A tryptophan, set in a helix alongside leucines and a methionine, was the most distinctive residue of the site considered here, on the Lsr2-like DNA bridging protein from Ronaldovirus. The binder was a 64-residue minibinder with a short strand and two helices. All structures and binding effects described here were computed, not measured in a laboratory.

Target sequence: MAKKLITQTQYVDDFTNAVVPEEELKQVTVAFGGRKRALDLSEESYRLLKETMEPWLKAGSSTSRTKKQFNPRATTAENTQARKWARENGIPVSSRGVVSNAVLEQWRKATQK

Starting binder: TEVFVFGDDPEAAEKALKILQKKVEKLRKEASSASDEDKQKLLEKLIQILLKIIDLLKDVIEES

Co-folded model of the target and the binder:
Amino acid sequence: MAKKLITQTQYVDDFTNAVVPEEELKQVTVAFGGRKRALDLSEESYRLLKETMEPWLKAGSSTSRTKKQFNPRATTAENTQARKWARENGIPVSSRGVVSNAVLEQWRKATQK
Amino acid sequence: TEVFVFGDDPEAAEKALKILQKKVEKLRKEASSASDEDKQKLLEKLIQILLKIIDLLKDVIEES
Repeated sequence: MAKKLITQTQYVDDFTNAVVPEEELKQVTVAFGGRKRALDLSEESYRLLKETMEPWLKAGSSTSRTKKQFNPRATTAENTQARKWARENGIPVSSRGVVSNAVLEQWRKATQK
Repeated sequence: TEVFVFGDDPEAAEKALKILQKKVEKLRKEASSASDEDKQKLLEKLIQILLKIIDLLKDVIEES
């Protein structure tokens, strides 16, 4: 009984085909229109992809008022922006707490194409 | 999970493809003229990654 069968999951960088530790793999989805490609990339490959794609990512995102806010996807940031937008558009909202889902949907549609 | 979105415009994808192809050509020239072997290996890795991105864009453009 000298042989052991050890089944291990190996994580591979889809760009280089190198075996990498699980902690160093990042799942990345590249989308264009309705098509998506999921990739498993090492930290190094991910950084290079991000730097290469950053100019084109700017072409797809709005920058009309982004001076002090760098996290437009955060839920807390969404509540703050939706409340401000609602007040500017004459929609009644509370001065504190969570903005209603109806206001959030109106704000998202108005600010996203 | 990180998501990179190029939008729905095939013209934007074609422009990105041309920019990436020019970048690969520049990196190949830099790699062939580099005297530092460590830099040469890094440039070759970057070129391989860019070629895979180019293949992805070509595939997406053909479907549009």

With E2P, the predicted affinity of the binder for the target stayed about where it was. The substitution replaced a glutamate in the binder's strand with proline. Neither the start nor the mutant could be placed reliably on the target, so there were no contacts to compare, and the start remained the running best.

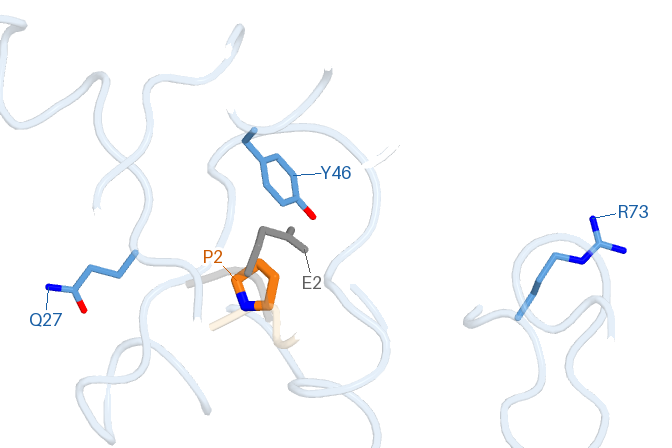
E2P is shown with the old side chain in gray, the new one in orange, and target Gln27, Tyr46 and Arg73 in blue. Each close-up shows one of several predicted models, with close polar atoms joined by dashes; the text goes by what most predictions agree on, which may be fewer bonds.

Against the running best, the mutant D8R, A16R, K45F, L46Q was predicted to be weaker. It put arginines in the binder's loop and first helix, and an aromatic ring and an amide in the second helix. Its binding mode was also unresolved, leaving the decline unexplained, and it was dropped.

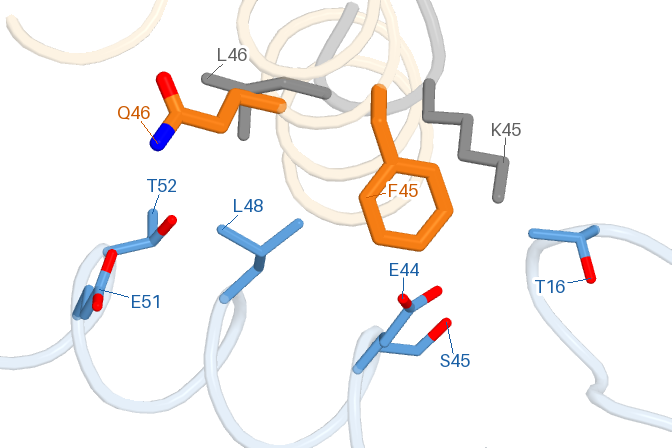
K45F and L46Q are shown near target Thr16, Glu44, Leu48 and Thr52.

The mutant A16M, L50N, K52F, E63N was modelled as binding far more tightly and became the running best. A well-defined complex now appeared. On the binder's second helix, Phe52 lay against target Phe15, Val30, Arg37 and Leu39, a largely hydrophobic patch that plausibly suited a ring better than a charged lysine. Binder Met16, longer than the alanine it replaced, reached target Phe32 and Trp56. Binder Asn63 met target Arg35, while binder Asn50 only grazed target Thr52. The new hydrophobic side chains were the likeliest contributors, but no substitution was isolated.

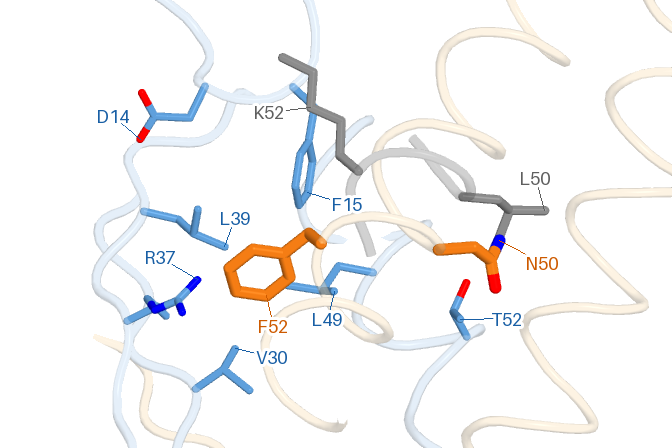
K52F and L50N are shown with target Phe15, Val30, Arg37, Leu39 and Thr52.

With D8S, L27A, D59E and N63D, predicted affinity fell, and the set was discarded. Binder Glu59 gained salt bridges to target Arg35 and Arg37, but binder residues 8 and 63 now only brushed target Gly33 and Arg35, respectively. Binder Ala13 also lost target Phe32, and binder Leu56 lost Arg35. Binder position 27 had no lasting target contact in either form. The lost packing may have outweighed the new charge pairing.

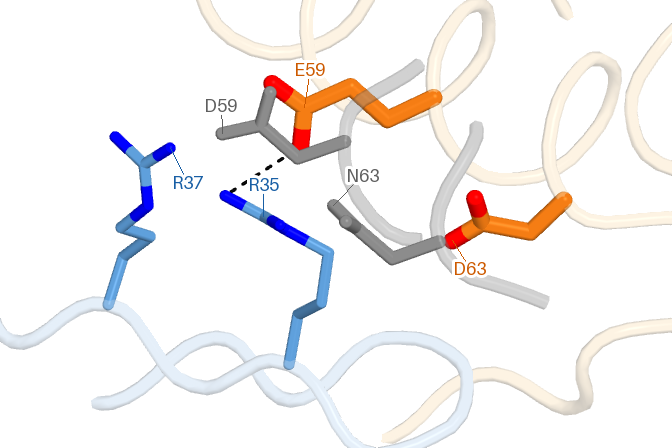
D59E and N63D are shown beside target Arg35 and Arg37.

N50D and the running best were computed to be roughly equivalent. Amide and carboxylate alike only skimmed target Thr52 from the second helix, so the added charge probably had little to act on. The binder kept Asn50.

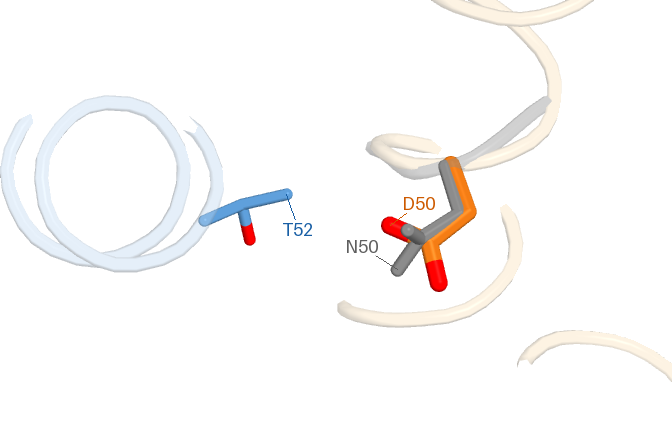
N50D is shown near target Thr52, with the old binder overlaid on the new pose.

The mutant K45V, L56F was predicted to bind more tightly and was carried forward. Binder Leu56 had touched target Val30, Phe32 and Arg35; the broader phenylalanine kept these and added Ala31, Lys36 and Arg37 on the target's strands. Binder Val45 still met target Thr16 and Leu48, without the lysine's salt bridge to target Glu44. Elsewhere, binder Phe4 gained target Leu49, binder Phe6 traded target Leu57 for Ala31, and binder Asp59 stopped packing against Arg35. Wider coverage by the new ring was a plausible cause, though the substitutions were not separated.

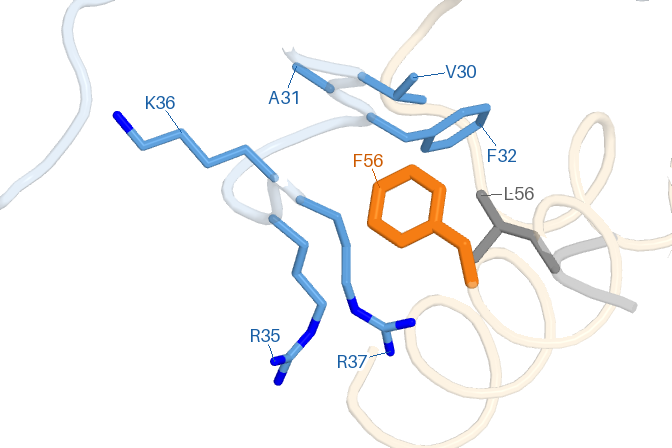
L56F is shown against target Val30, Ala31, Phe32, Arg35, Lys36 and Arg37.

With F52L and L57F, modelled affinity fell sharply, and the mutant was rejected. Binder Phe52 had covered the patch around target Phe15 and Leu39, and binder Leu57 had rested on target Phe32, but no dependable arrangement survived. Leucine may have underfilled the first site, or phenylalanine crowded the second.

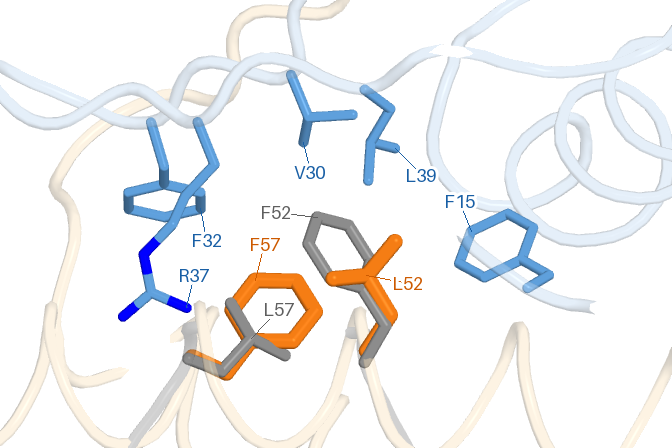
F52L and L57F are overlaid on the earlier pose, with target Phe15, Val30, Phe32, Arg37 and Leu39.

Compared with the running best, F4S, F6A, I19A and L57Y together were predicted to be far weaker and were not kept. Binder Phe4 had nestled among target Val28, Tyr46, Leu49, Lys50, Met53 and Leu57, and binder Phe6 against target Val30, Ala31, Phe32 and Met53. Both also made backbone hydrogen bonds to the target's strand. Binder Ile19 had touched target Trp56, and binder Leu57 target Phe32. The mutant had no clear placement, plausibly because so much hydrophobic surface was removed, although the bulky tyrosine could have contributed.

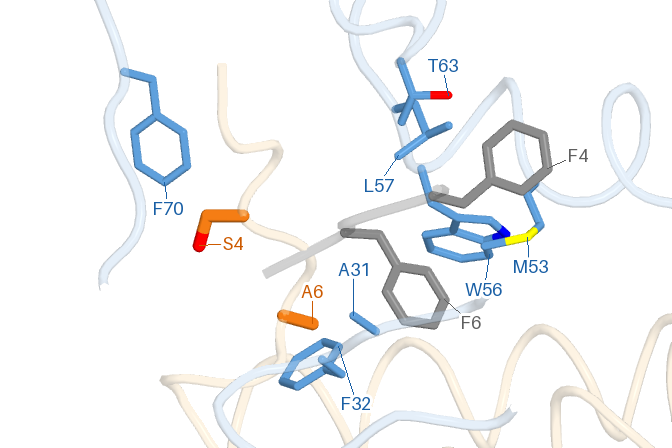
F4S and F6A are overlaid on the earlier pose, with target Ala31, Phe32, Met53 and Leu57.

L57R alone left the binder far looser in the prediction, so leucine stayed. Replacing this second-helix contact with target Phe32 was enough to leave the complex undefined. A long, charged side chain was probably hard to accommodate where a compact, nonpolar one had sat.

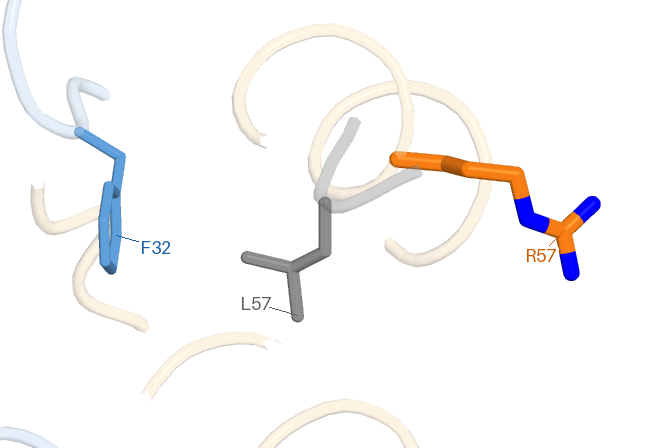
L57R is overlaid on the earlier pose beside target Phe32.

With K22R, computed affinity was essentially unchanged, and the substitution was not retained. Neither side chain held a contact with the target from this first-helix position, and the charge was conserved. Binder Ile53 lost touch with target Leu49 at no evident cost.

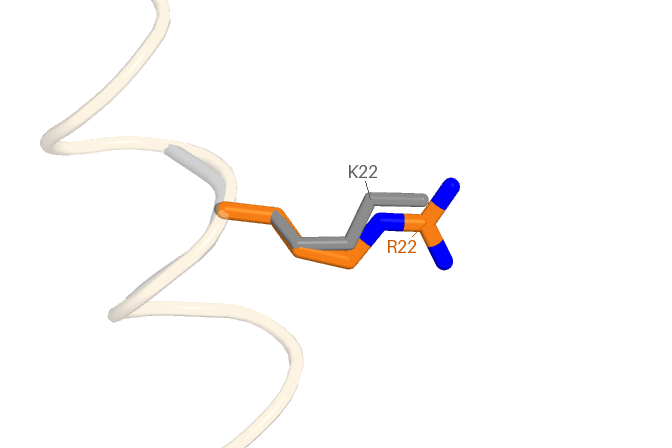
K22R is shown with the old binder overlaid on the new pose and no target residue close enough to draw.

Set against the running best, the mutant F4W, F6L, F52K, D59N was far weaker in the model and was discarded. It resized both phenylalanines facing target Met53, put lysine back opposite target Phe15, and neutralized binder Asp59, which had formed salt bridges with target Arg35 and Arg37. No reliable complex emerged, and any of these changes could have been responsible.

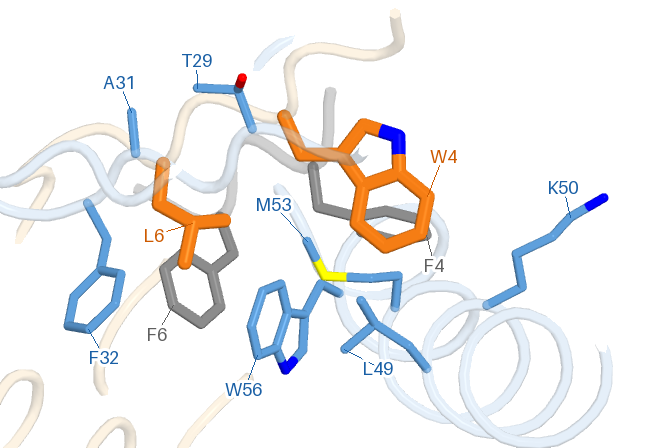
F4W and F6L are shown with target Thr29, Ala31, Phe32, Leu49 and Met53.

N63Y was predicted to be on par with the running best, which kept its asparagine. Near the end of the second helix, either residue leaned on target Arg35, so the ring apparently offered little more. Binder Phe6 regained target Leu57, while binder Ile53 lost target Leu49.

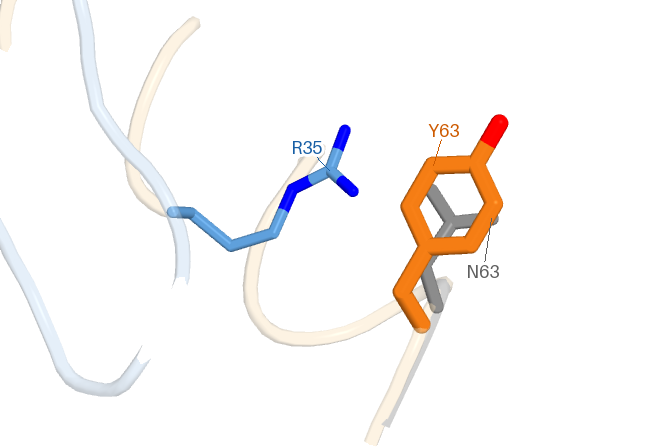
N63Y is shown beside target Arg35, with the old binder overlaid on the new pose.

With E2P, now in a binder with a defined interface, predicted affinity again hardly moved. Binder Glu2 had made backbone hydrogen bonds to target Gln27 and Thr29. Proline, which has no backbone NH, lost the Gln27 bond but kept the other, stayed against target Tyr46 and added target Val28. Binder Phe6, Ala13 and Val60 lost packing with target Ala31, Phe32 and Arg35, respectively. The proline's new contact may have offset these losses; Glu2 was retained.

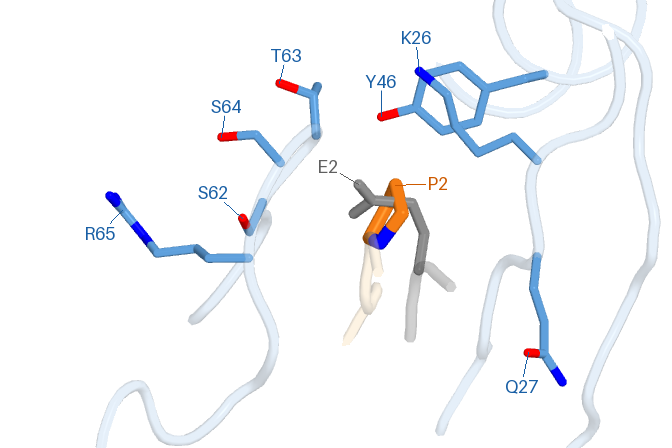
E2P is shown with target Gln27, Tyr46 and Thr63.

Relative to the running best, F52H with L57F was computed to be much weaker and was dropped. The smaller, more polar binder His52 kept target Phe15 but lost Val30, Arg37 and Leu39, whereas binder Phe57 still met target Phe32. Binder Glu2 gained a hydrogen bond to target Tyr46, and binder Phe6 lost packing with target Ala31. The contacts pointed to position 52, but L57F had also accompanied F52L and could have contributed to both declines.

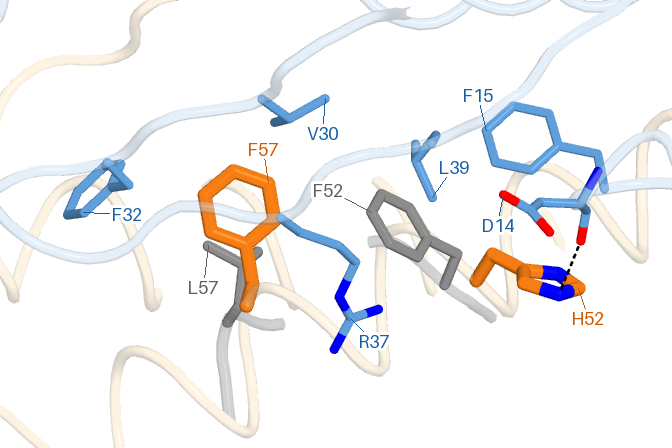
F52H and L57F are shown with target Phe15, Val30, Phe32, Arg37 and Leu39.

L20F gave a binder predicted to be tighter, and it became the running best. Both leucine and phenylalanine reached target Trp56 from the first helix, but a flat ring plausibly fitted the indole better. Binder Glu2 also gained a hydrogen bond to target Tyr46, while binder Ile53 lost target Leu49.

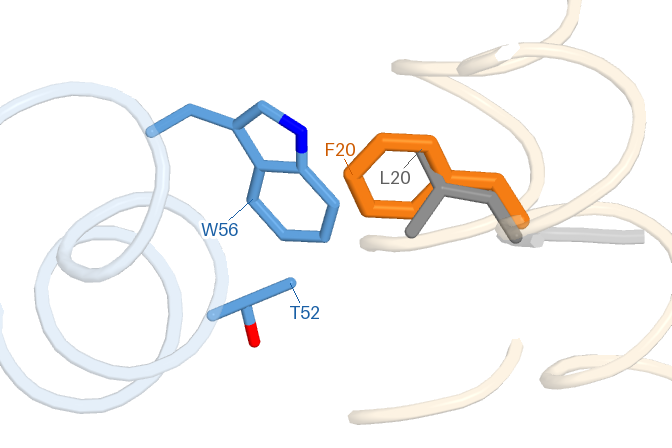
L20F is shown next to target Thr52 and Trp56.

With T1S, predicted affinity rose, and the substitution was kept. It removed a methyl group from the binder's first residue, which lay against target Gln27 both before and after. The contacts did not explain the gain.

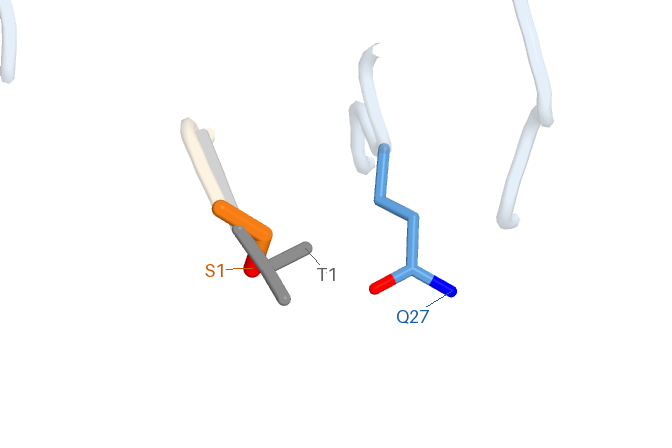
T1S is shown beside target Gln27, with the old binder overlaid on the new pose.

That mutant was the best overall, with a confidently modelled interface and far better predicted binding than the start. It carried T1S, A16M, L20F, K45V, L50N, K52F, L56F and E63N.

Final binder: SEVFVFGDDPEAAEKMLKIFQKKVEKLRKEASSASDEDKQKLLEVLIQINLFIIDFLKDVIENS

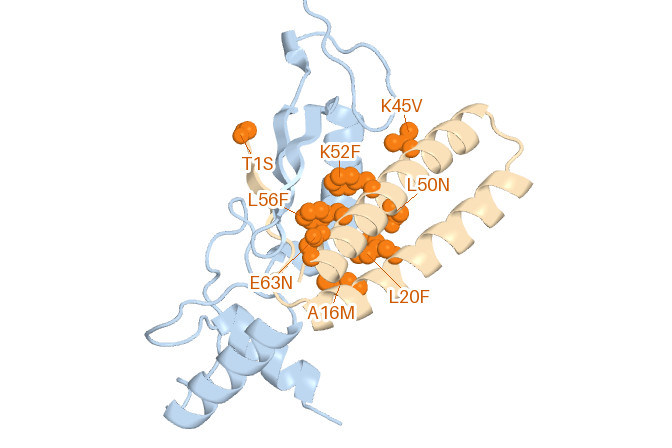
The final complex is shown with the target in pale blue, the binder in pale orange, and side chains that differ from the start as orange spheres.

For this target, the predictions favored backbone pairing backed by hydrophobic packing. Binder residues 2, 4, 6 and 7 hydrogen-bonded along the target's backbone from Gln27 to Gly33, with phenylalanines at 4 and 6 reaching target Met53. On the first helix, the favored binder offered Met16, Ile19 and an aromatic Phe20 to target Trp56. On the second, it had phenylalanine at 52 for the patch around target Phe15, another at 56 across the target's strands, and leucine at 57 against target Phe32. Nonpolar binder Val45 and Ile49 covered target Leu48, and acidic residues at 55 and 59 paired with the target's arginines.

Binder positions 2, 22, 50 and 63 tolerated the single substitutions tried. The predictions disfavored arginine at 57 and, on the evidence of combined substitutions only, aromatic residues there or replacement of the phenylalanines at 4, 6 and 52.